# Changing a nanobody at its interface with the protease Prp

The nanobody studied here covers a mixed surface on Prp, a ribosomal processing cysteine protease from the Terrabacteria group. A largely hydrophobic patch of helix and strand is flanked by loops, one bearing an exposed phenylalanine and another an aspartate beside a lysine.

Target sequence: MIKVKLTKNNNYYKRIIITGHANYDDFGKDIVCAAVSSTVITSVNSCLTIDNESISYEDKNGLDIKVLKDDEVTTKIINVMITNLYELEKAYPKNIKIKEENNE

Starting nanobody: EVQLVESGGGLVQAGGSLRLFCAASGFTVSDYDMAWLRQAPGKRREWVALIDYDGNTKYADSVKDRFTISRDNAKNTVSLQMNSLKPEDTAIYFCARVFLDAVPLWGQGTQVTVSS

In silico complex, binder last:
């Protein structure tokens, strides 16, 4: 199962942690893993290409994204990423689980 | 500098065995999903074996029960034990660092040739 942990502060996502594996199909054929990685890699690269200080990430044992700025462009890219992850969870509920925490 | 270096390839007779090694530098292999892939001339690249960061292993049907992926965290290496080799196993074998079926990092590859 891919586990997504979202941390929100004052209506802004501040941290996205992705761990685990979908176990939907064999490696190289796992469309759920491929969909998640494509969504997240594209969003991370988009943020960093526009502003290399907008986010940081660590990729040990999965992926840990810290959102460092709350400007309009960064917020929109991150919100679209999270919307797409929720759509994937709805399509593959046995393989993806999203948990949201509010650290107000 | 982050890199992967494969070794252990060569020429072997059908039915023989060969062990491939992948040395990682600049990162710790146990923190990542690691895989072996191969590409035969004129064919598309295919997955062979994967070990995830939790230590779970997966294999392509074509190599199941003949190949074994493992890692040595003390030496920071991943290896592929290949037994009962067949001419169709002839390919360039690549070590890869994987993120959810994406491949952000590749090695240079090592040639394996199985003669009949």
């Amino acid at each position: 199962m891919i586990k997504v942990k979202l941390t929100k502060n004052n209506n802004y996502y501040k941290r996205i942690i992705i761990t685990g594996h979908a176990n939907y199909d064999d490696f190289g054929k796992d469309i759920v893993c491929a969909a998640v990685s494509s969504t997240v890699i594209t969003s991370v690269n988009s943020c960093l290409t526009i502003d290399n200080e907008s986010i940081s990430y660590e990729d040990k044992n999965g992926l840990d994204i810290k959102v460092l700025k709350d400007d309009e462009v960064t917020t929109k890219i991150i919100n679209v990423m999270i919307t797409n992850l929720y759509e994937l969870e709805k399509a593959y509920p046995k393989n993806i689980k999203i948990k949201e925490e509010n650290n107000e | 500098e982050v890199q992967l270096v494969e070794s252990g390839g060569g020429l072997v007779q059908a039915g023989g065995s060969l062990r491939l090694f992948c040395a990682a530098s600049g990162f710790t292999v146990s923190d990542y999903d690691m895989a072996w892939l191969r590409q035969a001339p004129g064919k598309r690249r295919e997955w062979v074996a994967l070990i995830d960061y939790d230590g779970n292993t997966k294999y392509a049907d074509s190599v199941k029960d003949r190949f074994t992926i493992s890692r040595d965290n003390a030496k920071n290496t991943v290896s592929l034990q290949m037994n009962s080799l067949k001419p169709e196993d002839t390919a360039i074998y690549f070590c890869a660092r994987v993120f959810l079926d994406a491949v952000p990092l590749w090695g240079q590859g090592t040639q394996v040739t199985v003669s009949s």

All structures and binding effects described here are predicted by computation, not measured. Residues are numbered sequentially along each chain, without an antibody numbering scheme. Each round changes the binder and compares it with the reference, the best design so far.

## Round 1: R97→K

Binder R97, in CDR3, forms a salt bridge with target D59. Lysine is predicted to make the binder about as sticky as before. It keeps the bridge, suggesting that either positive group serves. The starting design remains the reference.

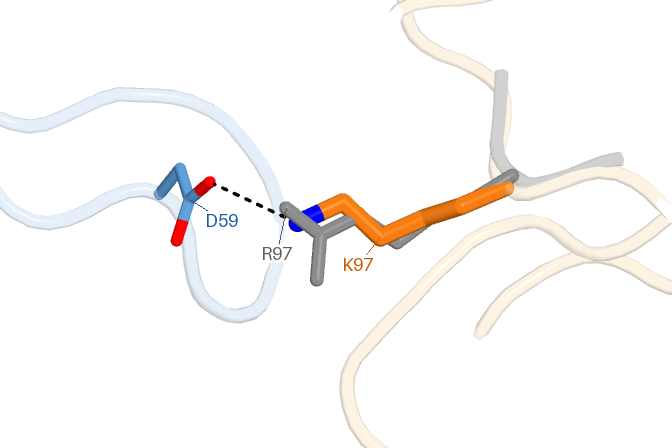
R97→K beside target D59, with the old side chain gray, the new one orange and target residues blue, as in every close-up. These views use one predicted model apiece and draw its polar contacts as dashes; some don't hold up in repeat predictions, and the text doesn't count them.

## Round 2: K58→Y/D101→Y

Binder K58, in CDR2, hydrogen-bonds to target N23 and lies against F27. Binder D101, in CDR3, touches target F27 and C33 and hydrogen-bonds to the backbone of G28 and D30. Should both become tyrosine, predicted recognition deteriorates sharply. No reliable binding geometry emerges, and this pair alone cannot show which change is responsible.

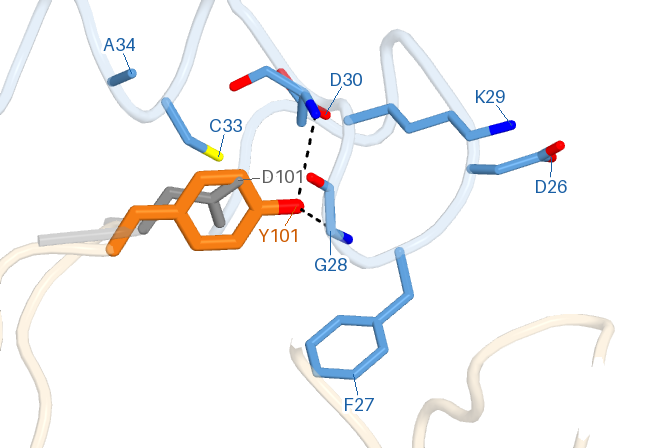
D101→Y with target residues D26 to D30, C33 and A34.

## Round 3: D101→Y

Binder D101, which holds the target's G28–D30 loop, now changes alone. Predicted affinity weakens greatly, and the complex is again uncertain. With its present neighbours, the binder may be unable to seat a large ring in place of the small carboxylate.

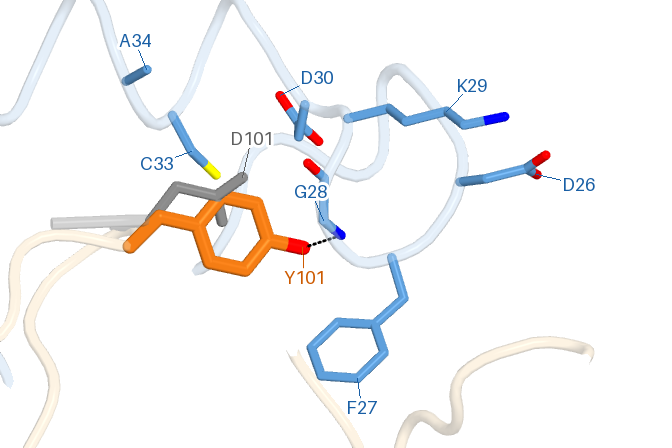
D101→Y near target F27, G28, D30 and C33.

## Round 4: L100→I

Binder L100, in CDR3, nestles among target I2, H21, C33, V36 and S37, and its backbone hydrogen-bonds to S37. Isoleucine brings a large predicted loss of affinity, with no dependable placement on the target. The residues are isomers, so shape probably matters: isoleucine branches closer to the backbone.

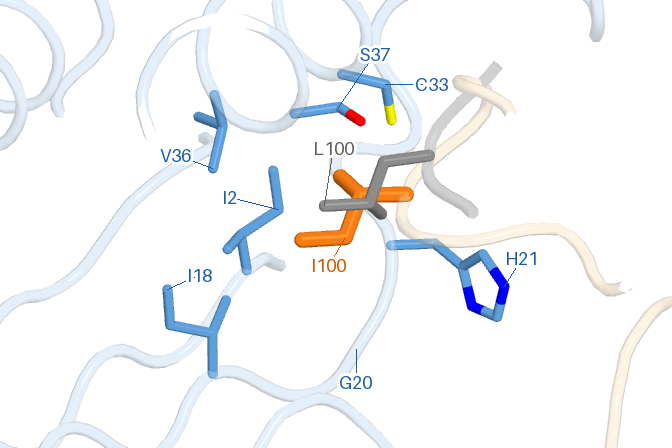
L100→I among target I2, H21, C33, V36 and S37.

## Round 5: D31→Q/F99→V

Binder D31, in CDR1, touches target K60 and shares a backbone hydrogen bond with N61. Binder F99, in CDR3, rests on target S37, I41, G62 and L63. With both changed, modelled binding worsens greatly and the orientation becomes unclear. Losing a charge or losing a ring could each contribute.

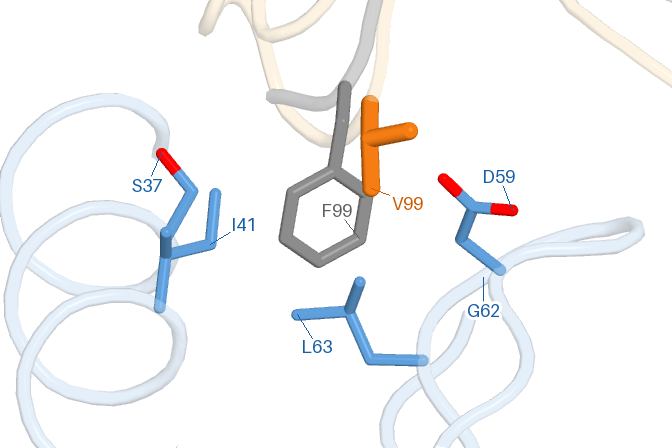
F99→V facing target S37, I41, G62 and L63.

## Round 6: D101→F

Phenylalanine replaces binder D101, the hydrogen-bonding partner of target G28 and D30. The binder is predicted to be far less sticky and finds no convincing fit. This ring cannot replace the carboxylate's hydrogen bonds, which may explain the result.

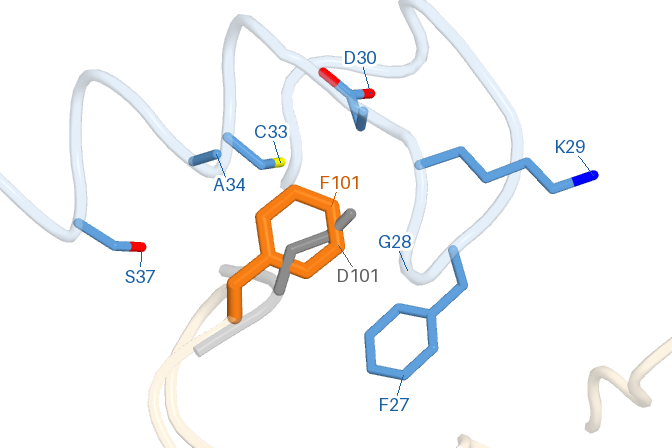
D101→F with target F27 to D30, C33, A34 and S37.

## Round 7: Y53→G/D101→H

Binder Y53, in CDR2, leans on target N61 and hydrogen-bonds to its backbone, while binder D101 meets the G28–D30 loop. Should both change, recognition is expected to deteriorate severely. The arrangement is unresolved. Histidine may share the difficulty of the other rings in this background, but its effect is not isolated.

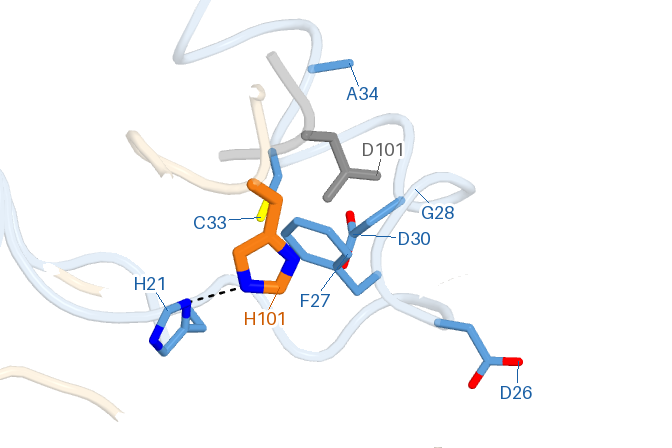
D101→H near target H21, F27, G28, D30 and C33.

## Round 8: Y32→W

Binder Y32, in CDR1, lies against target D59 and K60 and hydrogen-bonds to D59. Tryptophan greatly weakens predicted affinity, leaving no trustworthy complex. Its wider ring, which lacks the hydroxyl, may fit poorly against this loop.

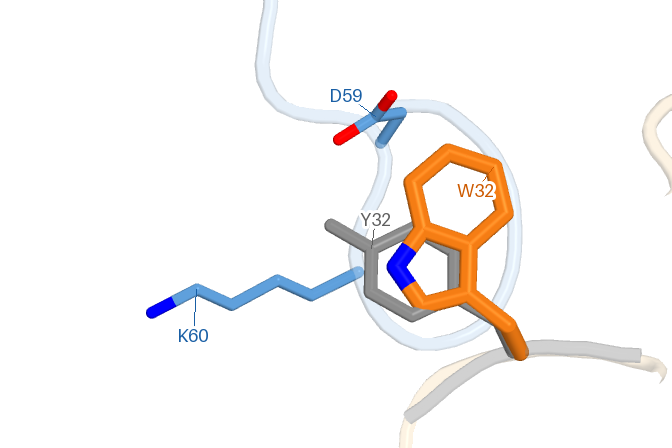
Y32→W beside target D59 and K60, with the variant laid onto the earlier design's pose.

## Round 9: F99→I

The ring of binder F99 spans target S37, I41, G62 and L63. Isoleucine signals a large loss of computed affinity, and the binder's position is uncertain. Together with the valine variant, this suggests that a short, branched side chain cannot cover the patch. The starting design is still the reference.

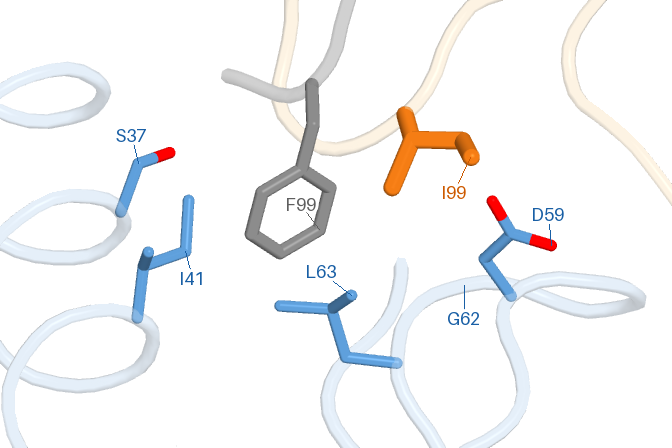
F99→I facing target S37, I41, G62 and L63.

## Round 10: K58→Y/P104→L

Binder K58 contacts target N23 and F27, while binder P104, in CDR3, has no lasting contact. With both changed, predicted binding improves greatly, and this design becomes the reference.

Binder Y58 keeps the F27 contact without the N23 hydrogen bond, and L104 reaches target I41 and D59. Elsewhere, binder D31 gains a salt bridge with target K60, F99 reaches I18, and D101 trades F27 for A34. The hydrogen bonds from binder Y32 to D59 and from L100 to S37 disappear. Added hydrophobic contact and a resettled CDR3 may explain the gain, though neither change is tested alone.

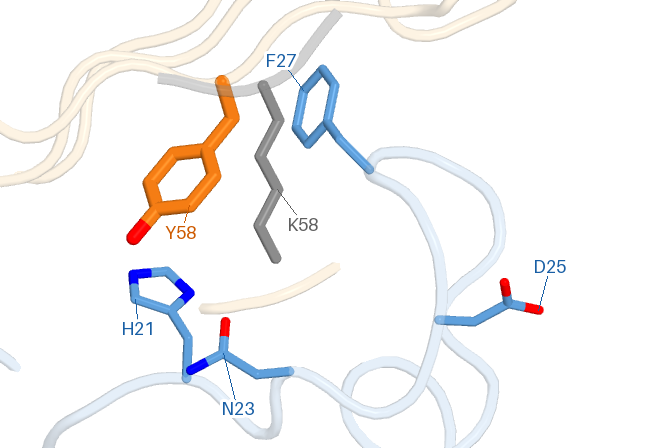
K58→Y with target H21, N23, D25 and F27.

## Round 11: D31→E/Y59→W

Binder D31 pairs with target K60 and bonds to the N61 backbone; binder Y59, in CDR2, only grazes target F27. The changes leave predicted stickiness about the same. Glutamate preserves the aspartate's contacts, probably because the charge is retained, and tryptophan remains peripheral. Neither is kept.

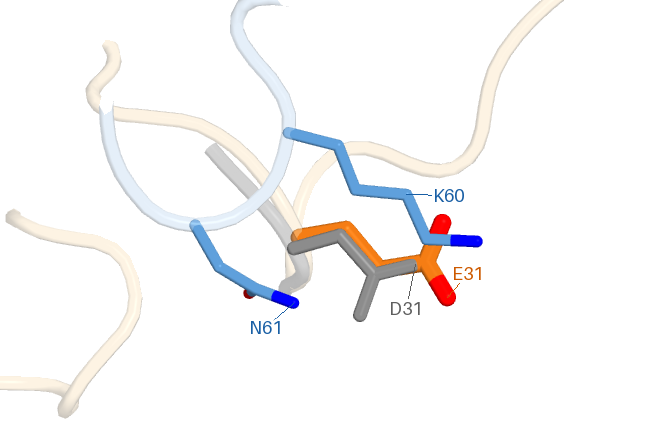
D31→E beside target K60 and N61.

## Round 12: Y59→G

Binder Y59 makes only glancing contact with target F27. Should it become glycine, predicted recognition continues essentially unaltered. The faint contact persists, so this side chain appears to contribute little. The reference stands.

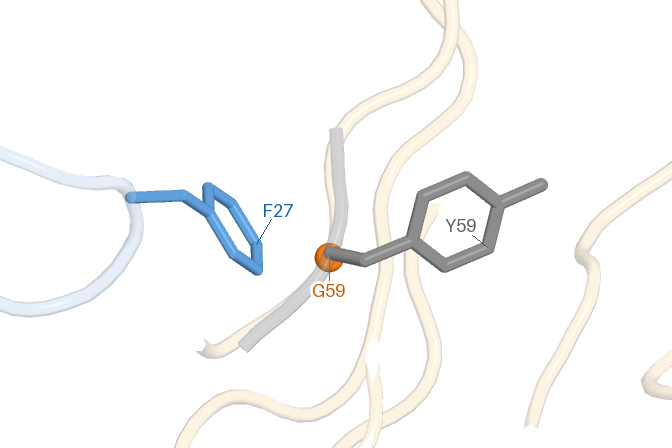
Y59→G near target F27.

## Round 13: Y53→G

In this reference, binder Y53 rests against target N61. Glycine leaves computed affinity roughly as it is, although both that contact and binder D31's backbone bond to N61 vanish. These interactions seem dispensable here, but the change is not kept.

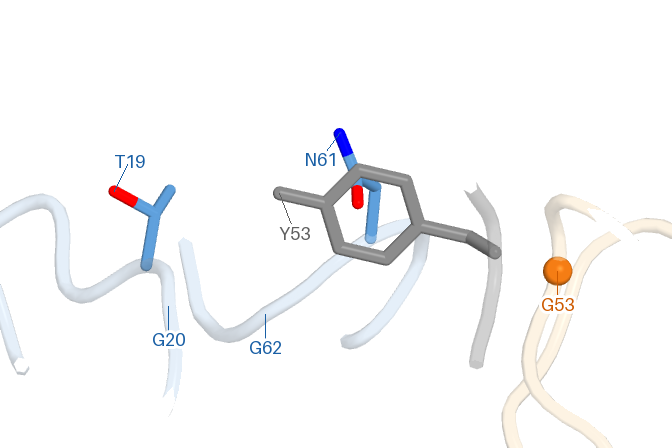
Y53→G with target T19, G20, N61 and G62.

## Round 14: R97→G

Binder R97 supplies the salt bridge to target D59. Glycine brings a large predicted affinity loss, with no well-defined complex. Since lysine was tolerated earlier, the positive charge probably matters, although glycine may also loosen the base of CDR3.

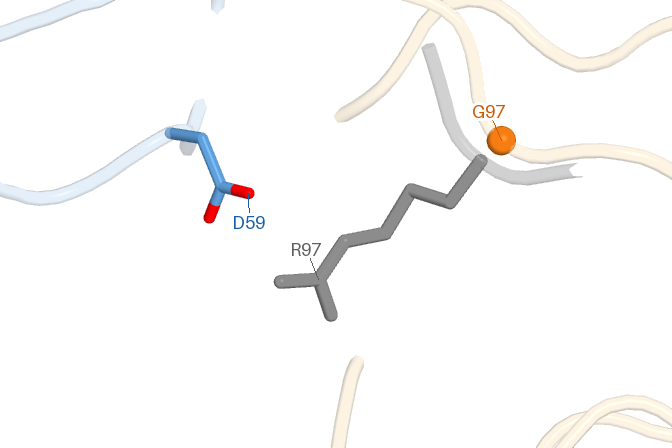
R97→G beside target D59.

## Round 15: D101→Y

Binder D101 now touches target C33 and A34, and its backbone hydrogen-bonds to S37. With tyrosine here, predicted binding improves, and the change joins the reference.

Y101 keeps those contacts, lies along target F27, G28 and D30, and hydrogen-bonds to the backbone of G28, K29 and D30. Binder L50 and Y58 gain contact with target H21, while binder F99 leaves G62. Tyrosine appears to offer both a broad face and a polar tip to the loop.

The same change fared very poorly in rounds 2 and 3. This design differs from that of round 2 only by P104→L, which suggests that leucine lets CDR3 accommodate the ring.

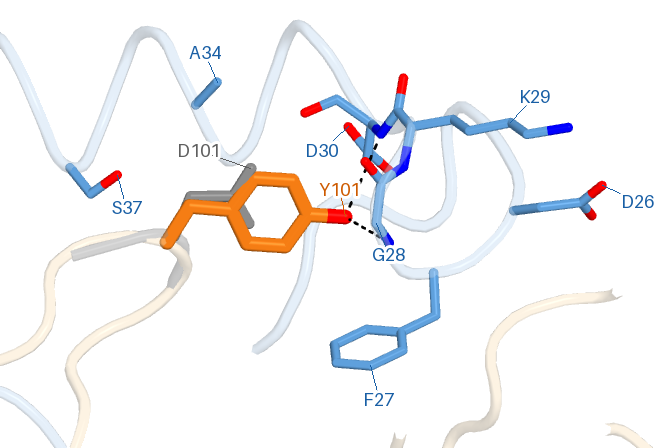
D101→Y with target D26 to D30, A34 and S37.

## Round 16: Y32→G

Binder Y32 lies against target D59 and K60. Glycine makes the binder less sticky in the prediction and is not kept. It merely brushes target D59 and N61, and binder L50 and Y58 lose H21. New hydrogen bonds, from binder D33 to H21 and R97 to the D59 backbone, and F99's return to G62 apparently do not compensate. Given the tryptophan result, a tyrosine-sized ring seems to suit this position.

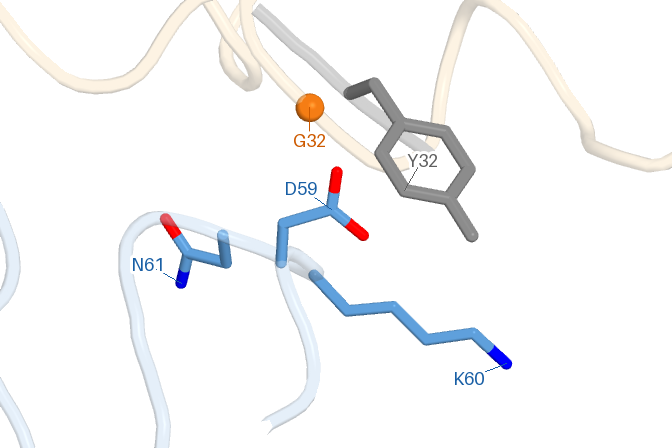
Y32→G with target D59, K60 and N61.

## Round 17: T57→I

Binder T57, in CDR2, has no consistent contact with the target. Should it become isoleucine, recognition is expected to stay much the same. Isoleucine makes no steady contact either, so its hydrophobicity presumably goes unused. The reference stands.

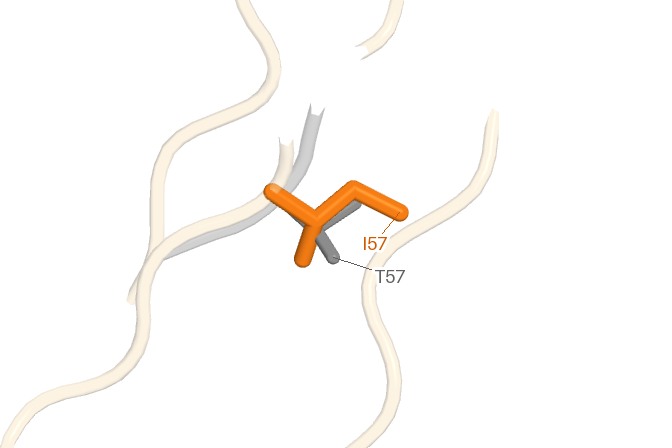
T57→I, with no target residue close enough to be drawn.

## Round 18: Y58→I/L100→W

Binder Y58 touches target H21 and F27, and binder L100 sits among target I2, H21, C33, V36 and S37. The pair greatly weakens predicted affinity and is discarded.

W100 adds contact with target I18 and a hydrogen bond to the G20 backbone, but I58 retains only F27. Binder W47 loses target G28, L50 loses H21, F99 regains G62, and binder D61 moves away from the like-charged target D26. The bulky tryptophan may displace the binder, though the lost ring at 58 could also be responsible.

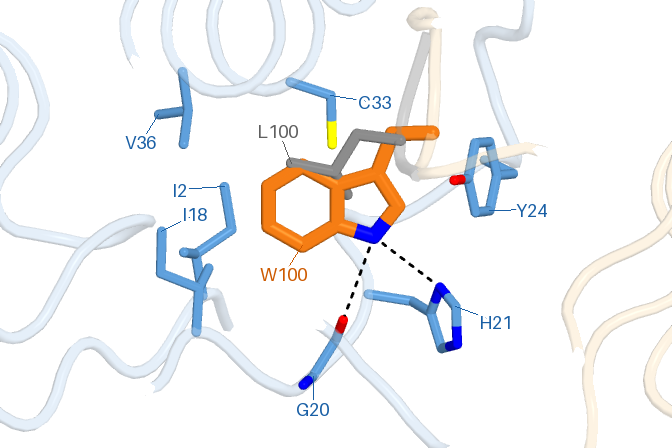
L100→W among target I2, I18, G20, H21, C33 and V36.

## Round 19: S30→K/N56→G

Neither binder S30, in CDR1, nor N56, in CDR2, steadily touches the target. With both changed, predicted binding holds about level. The replacements also make no lasting contact, which probably explains the indifference. Neither is kept.

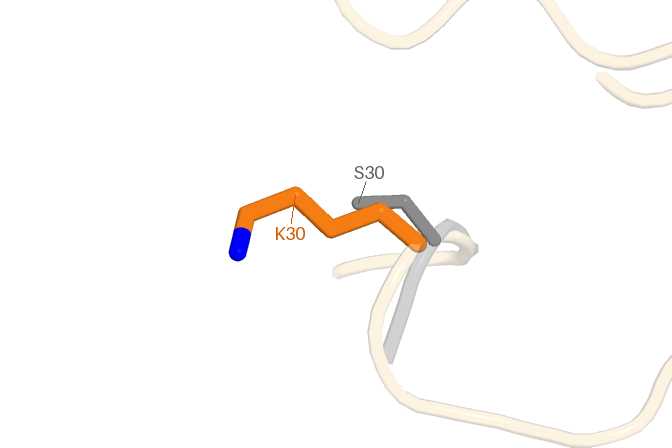
S30→K, with no target residue close enough to be drawn.

## The resulting design

The best design is that of round 15, carrying K58→Y/D101→Y/P104→L. It is predicted to bind far better than the start, with a confidently modelled interface.

Final sequence: EVQLVESGGGLVQAGGSLRLFCAASGFTVSDYDMAWLRQAPGKRREWVALIDYDGNTYYADSVKDRFTISRDNAKNTVSLQMNSLKPEDTAIYFCARVFLYAVLLWGQGTQVTVSS

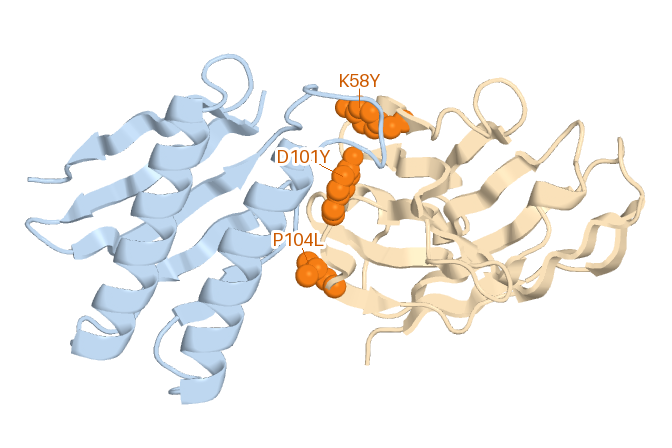
The whole final complex, with the target pale blue, the binder pale orange and side chains that differ from the start as orange spheres.

## What this target wants from a binder

The predictions favor an interface centred on CDR3. Binder position 99 suits phenylalanine, spread across target I18, S37, V40, I41 and L63, and position 100 suits leucine, among I2, H21, C33, V36 and S37. Leucine at 104 joins binder A102 against target I41. Tyrosine at 101 engages the target's F27–D30 loop, but is favored only in the background containing Y58 and L104.

Around this core, the predictions favor a positive residue at binder 97 for target D59 and tyrosine at 32 against D59 and K60. Binder W47, L50 and Y58 cover target F27, and either acidic residue at binder 31 pairs with K60. Changes at binder 30, 53, 56, 57 and 59 make little predicted difference in the later designs.

The changes to avoid, on these predictions, are side chains branched near the backbone at 99 or 100, glycine at 97, glycine or tryptophan at 32, tryptophan at 100 together with isoleucine at 58, and a ring at 101 while proline remains at 104.